Q: What are the two sequences?

A: The target is a heme-binding protein from Alphaproteobacteria: MKLKTNLSLDVANNIIDSAIENGREQNLLPLTVVILDSGGKIIASKSEDGSSNMRFEIAYGKAWGALGLGMSSRLIADKMSSRPTFLNALAALSKGKFIPVPGGVLIEDAEGFTIGALGISGDTSEKDEYCAITAIKESGLFPEPAEIDLSLNSSYRSKFY

The starting design is a 90-residue minibinder: MEVEIITAKDGTPLAKVRRDDGSIGYHMPSAFVAIEANRRFLKEGKMQWPPNSRDAQILRAWARRGRELARRYRDDPERLLAAIRELLAS

Here is the predicted structure of the unmutated complex.
């Protein structure tokens, strides 16, 4: 079998390193960063010193859920806020791999195709998402959501804008 | 495209971009620098699409310069914007 690679390991590692650098510049708590290909396979991950044991599962679940539903983990949280029964069904269906809070961001190419996802856990969910969006941009790729929207942060307090 | 530096509630500088269609976007200064450097280098034929490992590393180096400027001029939005424009012109 010959698999096509749309997001190489080297580029994925560059995104991870950019995310960690952004966390250090903002003096965030230690981050765990997970990057998946479009099929949900782990390409790479890093955990900073002091990152707690559940941070990988949370970061993974944010990215995995985003790929599974085709939207960022923040948008999933927003859309599911009025559908708790459906959210519980999705959690059961996914066997607990589903983490619907900010910090899971889709990675798109210039044509709008999803080539992977980035998940971050470590500080507040808003700061995690902020680092994910910024890191993808710094690598010449396109995050979804494309930008921080200060007016839409109604579910979380706006202190990072 | 119009660009200004605003200060978030926690003191973090952000690049506010108003596009020709009236839409507004917010970026970390580092991301703004990397986006504009990438656009320039693609136009000049110095980078390729999709970015390879070398291109991504170059953009990260530009992003680091943007972070350094943001740290240095954290309390002076106008000077930060001028420094970013000077960097991007080099």
């Amino acid at each position: 079998m010959k698999l096509k690679t749309n997001l190489s390991l080297d580029v994925a590692n560059n995104i991870i390193d950019s995310a960690i650098e952004n966390g250090r510049e903002q003096n965030l708590l230690p981050l765990t960063v997970v990057i998946l290909d479009s099929g949900g396979k782990i390409i790479a991950s890093k955990s900073e010193d002091g990152s707690s044991n559940m941070r990988f599962e949370i970061a993974y679940g944010k990215a995995w859920g985003a790929l599974g539903l085709g939207m960022s983990s923040r948008l999933i949280a927003d859309k599911m806020s009025s559908r708790p029964t459906f959210l519980n069904a999705l959690a059961a269906l996914s066997k607990g791999k589903f983490i619907p809070v900010p910090g899971g961001v889709l990675i798109e190419d210039a044509e709008g195709f999803t080539i992977g996802a980035l998940g971050i856990s470590g500080d507040t969910s808003e700061k995690d998402e902020y680092c994910a969006i910024t890191a993808i941009k710094e690598s010449g790729l396109f995050p979804e959501p494309a930008e921080i929207d200060l007016s839409l942060n109604s579910s979380y307090r706006s202190k990072f804008y | 495209m119009e660009v200004e530096i605003i200060t978030a509630k926690d003191g973090t500088p952000l690049a506010k971009v108003r596009r020709d269609d009236g839409s507004i976007g917010y970026h970390m200064p580092s991301a703004f620098v990397a986006i504009e450097a990438n656009r320039r280098f693609l136009k000049e034929g110095k980078m390729q699409w999709p970015p390879n490992s070398r291109d991504a590393q170059i953009l990260r180096a530009w992003a680091r310069r943007g972070r350094e400027l943001a740290r240095r001029y954290r309390d002076d939005p106008e000077r930060l914007l001028a420094a970013i424009r000077e960097l991007l012109a080099s």

Q: Where do they meet?

A: Binder helix 2 runs along a helical, largely acidic face of the target that includes N14, E21 and E25. Helix 1 lies against target K137 and E138, the loop between the helices reaches target G140 and L141, and the binder's strands approach target E147 and L150. All structures are computed, and so is every verdict on whether a substitution strengthens, weakens or maintains binding. Each candidate is compared with the template, the best design so far.

Q: T12 in binder strand 2 only grazes target Q26. What does T12I do?

A: It is predicted to be harmless but no help. Isoleucine rests more fully against Q26, yet the template stays.

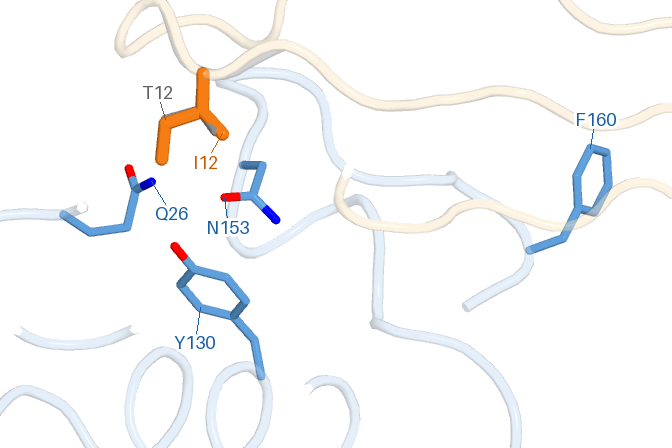
T12I near target Q26, Y130, N153 and F160, with the old side chain gray, the new one orange and target residues blue. Dashes in these pictures mark polar contacts in a single prediction; the text counts only contacts that most of the models share.

Q: G25 in binder strand 3 brushes target E147. How does G25A fare?

A: Predicted binding is about the same. Alanine's methyl group meets E147, apparently adding too little to matter, and is not kept.

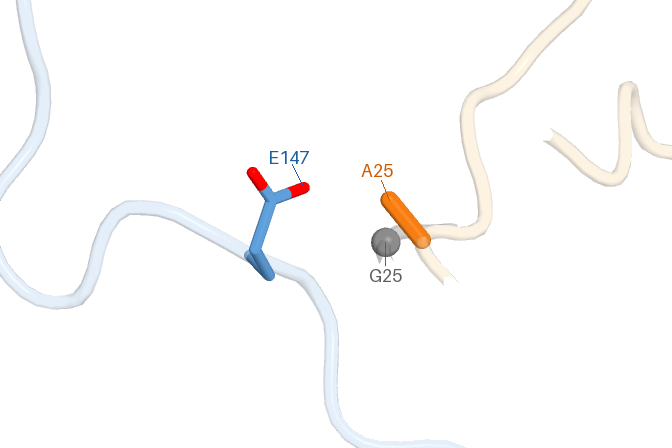
G25A beside target E147.

Q: R64 in binder helix 2 forms a salt bridge with target E21. What about R64L?

A: The candidate is predicted to bind far worse. Leucine finds no lasting partner, and binder R60 loses its contact with target S18. This acidic patch probably needs arginine's reach and positive charge, and leucine offers neither.

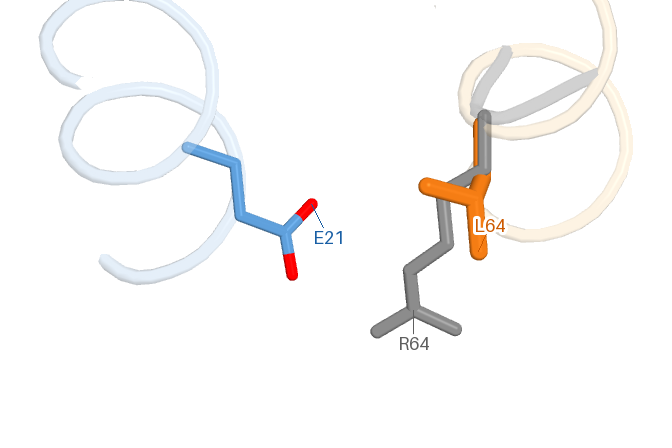
R64L beside target E21.

Q: A56, in the same helix, sits against target N14 and hydrogen-bonds to it through the backbone. What happens with A56E?

A: A large predicted loss. Glutamate contacts target V11, N14 and S139 and hydrogen-bonds to S139, but the backbone bond to N14 is gone. A longer, charged side chain may keep the helix from settling close to an already acidic surface.

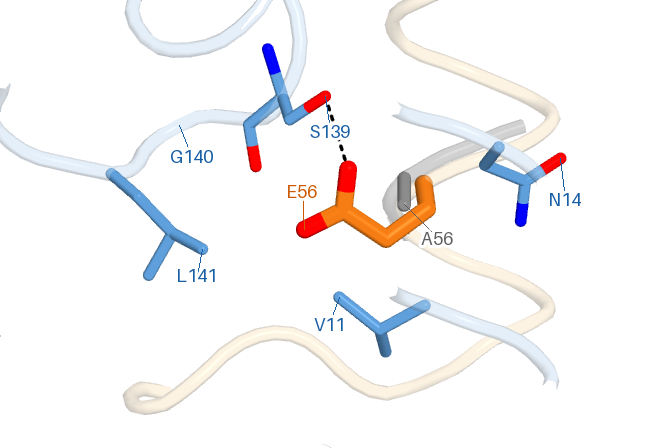
A56E among target V11, N14, S139, G140 and L141.

Q: W49, in the loop between the binder's helices, lies across target D109, A110, G140, L141 and F142. And W49E?

A: This candidate is predicted to bind far better and becomes the template. Glutamate touches only A110, so the contacts don't explain the gain. Perhaps the bulky ring hinders the loop's fit, and a flexible, polar side chain suits this edge of the site.

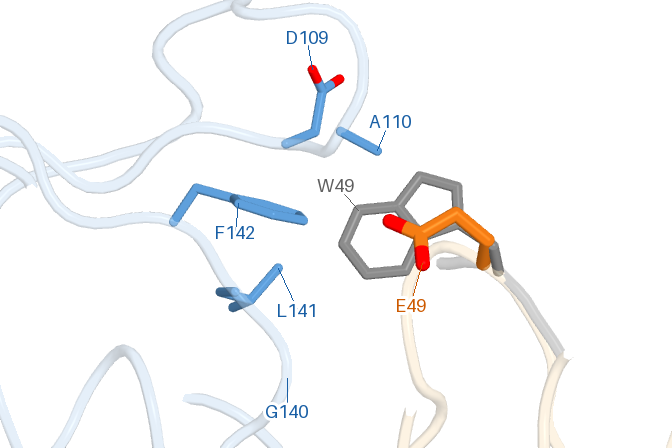
W49E near target D109, A110, G140, L141 and F142.

Q: Binder G25 still just skims target E147. What does G25A do alongside E49?

A: It is again computed to be neutral. This time alanine hardly reaches E147 either, and glycine stays.

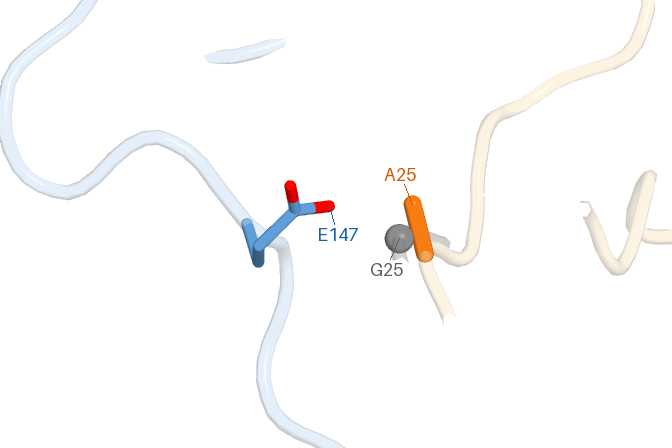
G25A and target E147, in the template carrying E49.

Q: Q57 in binder helix 2 has slight contact with target N14. How about Q57K?

A: Predicted binding holds level, and the template is unchanged. Lysine is just as marginal to N14 and forms no salt bridge, which suggests that positive charge needs a partner within reach to help.

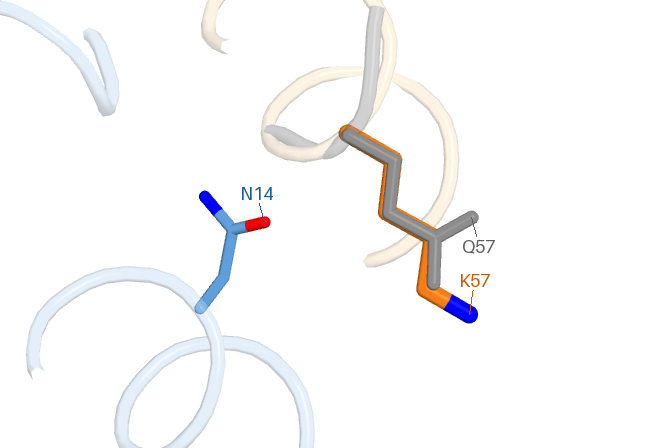
Q57K beside target N14.

Q: Binder loop residue N52 grazes target V11. What comes of N52T?

A: There is no predicted gain or loss, so N52 stays. Threonine also only brushes V11, and neighboring binder S53 loses a seemingly dispensable contact with target D10.

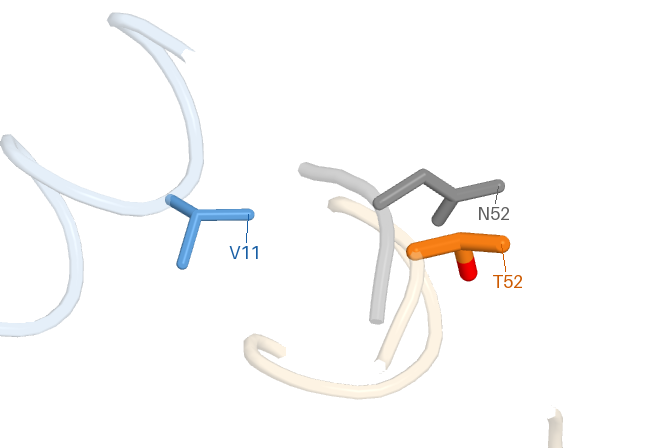
N52T beside target V11.

Q: A34 in binder helix 1 rests against target E138. What is the verdict on A34N?

A: The candidate is much less likely to bind, by the model. Asparagine keeps that contact and adds a hydrogen bond to the E138 backbone. Elsewhere, however, hydrogen bonds vanish from binder Y26 to target E147, binder A56 to target N14, and binder R67 to target N22. The larger side chain probably nudges the whole binder out of position.

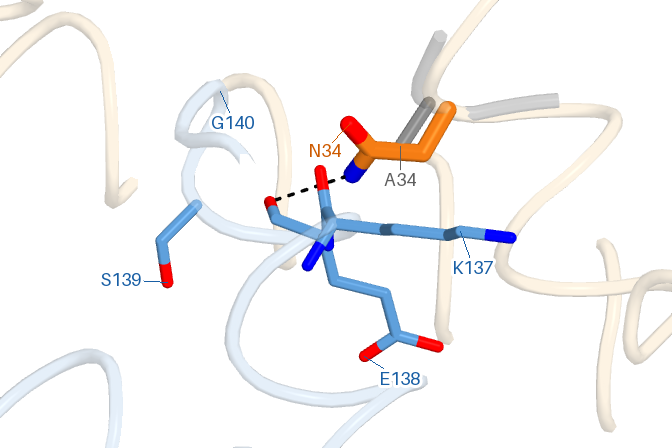
A34N near target K137, E138, S139 and G140.

Q: I6 in binder strand 1 is in faint contact with target L150. What does I6A change?

A: Predicted binding is essentially preserved, and the substitution is not kept. Alanine meets target F160, binder H27 contacts target E147, and binder E49 hydrogen-bonds to the backbone of target A110. Binder Y26 loses its backbone bond to E147, so the changes may simply cancel.

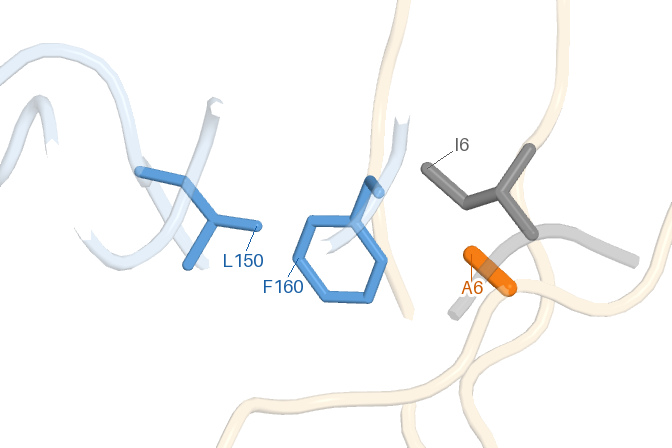
I6A near target L150 and F160.

Q: Binder loop residue P51 nestles against target G140 and L141. How does P51W do?

A: It is computed to be strongly unfavorable. Tryptophan only skims target N6, S8, V11 and D109. Binder P50 takes over the G140 contact, and binder E49 leaves target A110. Proline's compact, rigid ring likely shapes the loop to fit a spot too small for tryptophan.

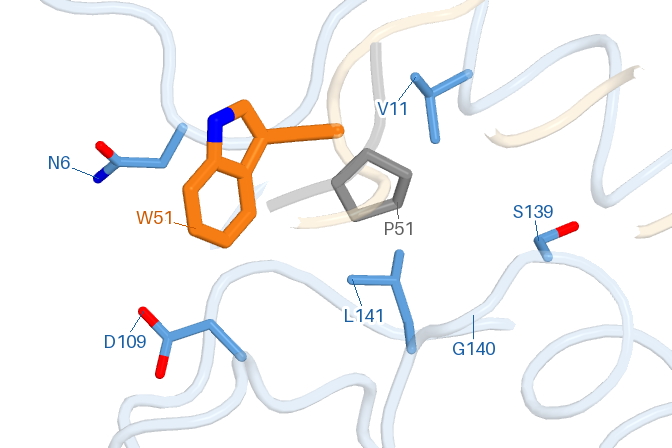
P51W near target N6, V11, D109, S139, G140 and L141.

Q: M28, in the loop before binder helix 1, leans on target T134. What about M28A?

A: It is predicted to bind better, and the template now carries W49E+M28A. Alanine touches both Y130 and T134 of the target. Binder T12 gains a hydrogen bond to target Q26, while binder R67 and R71 settle against target N22 and E25, respectively. Trimming the side chain plausibly lets the two surfaces draw closer.

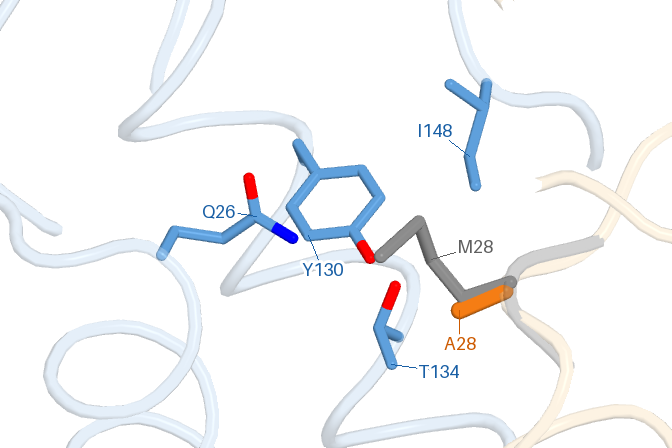
M28A among target Q26, Y130, T134 and I148.

Q: Binder loop residue K9 lies against target N153. What does reversing its charge with K9E do?

A: The reversal is predicted to be harmless, with no reason to adopt it. Glutamate is only loosely in touch with N153, so neither that contact nor the charge seems important here.

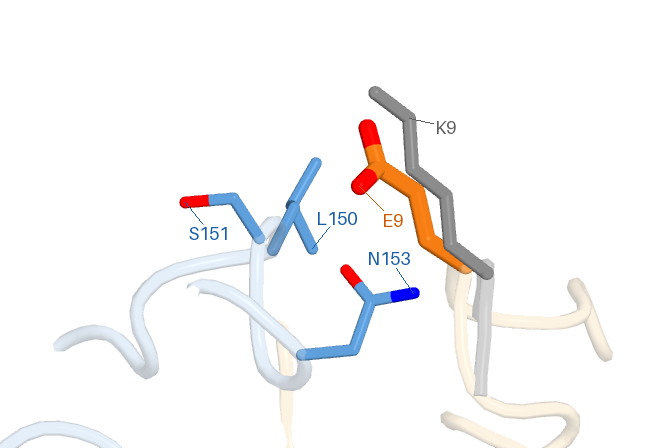
K9E near target L150, S151 and N153.

Q: Binder E49 touches target A110. What happens with E49P?

A: The candidate is predicted to bind much worse. Proline makes no persistent contact with the target, binder P51 comes away from target G140 and L141, and binder A56 loses its backbone bond to target N14. Proline restricts the backbone and may distort the loop, so merely being smaller than tryptophan is not enough.

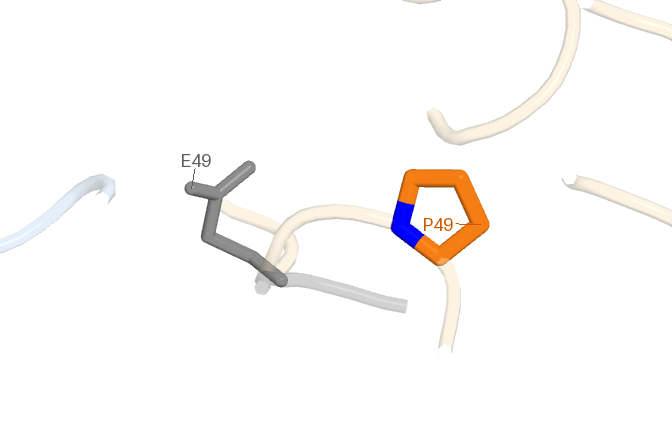
E49P, with the old binder superimposed on the new pose.

Q: R71 in binder helix 2 lies against target E25 and forms a salt bridge with it. And R71Q?

A: The model finds it about as likely to bind, and R71 stays. Glutamine still rests on E25 without the salt bridge, and binder R67 sits less closely against target N22. This outlying charge pair may be exposed to water, where it would contribute little.

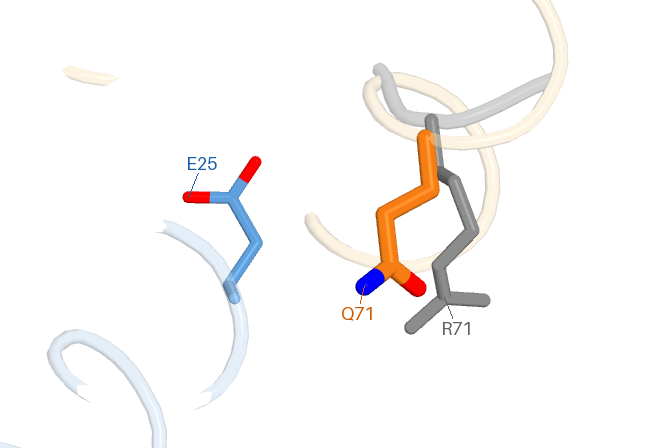
R71Q beside target E25.

Q: R19 in binder strand 2 makes a salt bridge with target E147. How does R19M fare?

A: It is computed to be about neutral, so the template stands. Methionine has no stable hold on the target, which suggests that this salt bridge is also expendable.

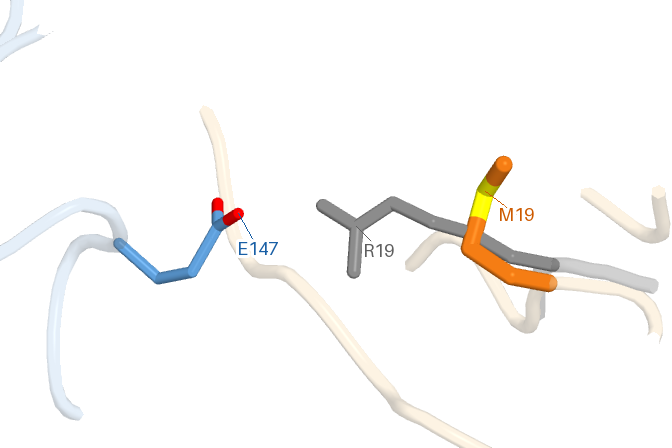
R19M beside target E147.

Q: Which design comes out best overall?

A: The one with W49E+M28A, which is predicted to bind far better than the start and has a confidently modelled interface: MEVEIITAKDGTPLAKVRRDDGSIGYHAPSAFVAIEANRRFLKEGKMQEPPNSRDAQILRAWARRGRELARRYRDDPERLLAAIRELLAS

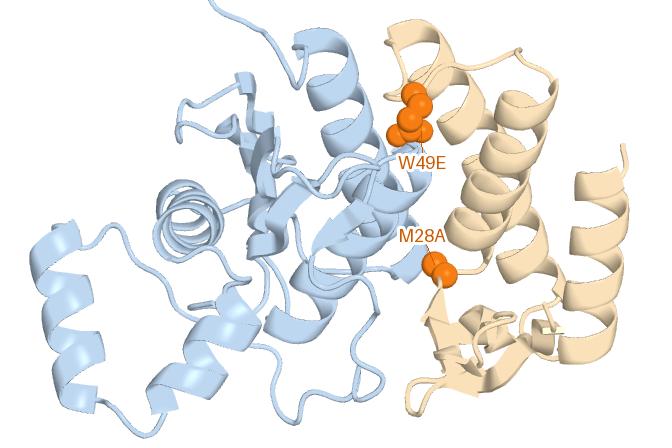
The final complex, with the target pale blue, the binder pale orange and the side chains that differ from the start as orange spheres.

Q: What does this target want from a binder?

A: The predictions favor long, positive side chains on helix 2, facing the target's acidic patch. Binder R64 pairs with target E21, and leucine is a poor replacement. Binder R60 pairs with target D17 and E21, and binder R67 with target E21 and E138, though neither is varied here. The salt bridges from binder R19 and R71 each appear optional.

Where the surfaces come close, the predictions favor small side chains: alanine at binder 28 against target Y130 and T134, at 34 against target E138, and at 56 against target N14. In the binder's loop, they favor proline at 51 against target G140 and L141, and glutamate over tryptophan or proline at 49. Binder positions 6, 9, 12, 25, 52 and 57 tolerate the substitutions tried.

The things to avoid are removing the charge at binder 64, putting proline at 49 and adding bulk at the snug positions, where even a new hydrogen bond can come with a large predicted loss.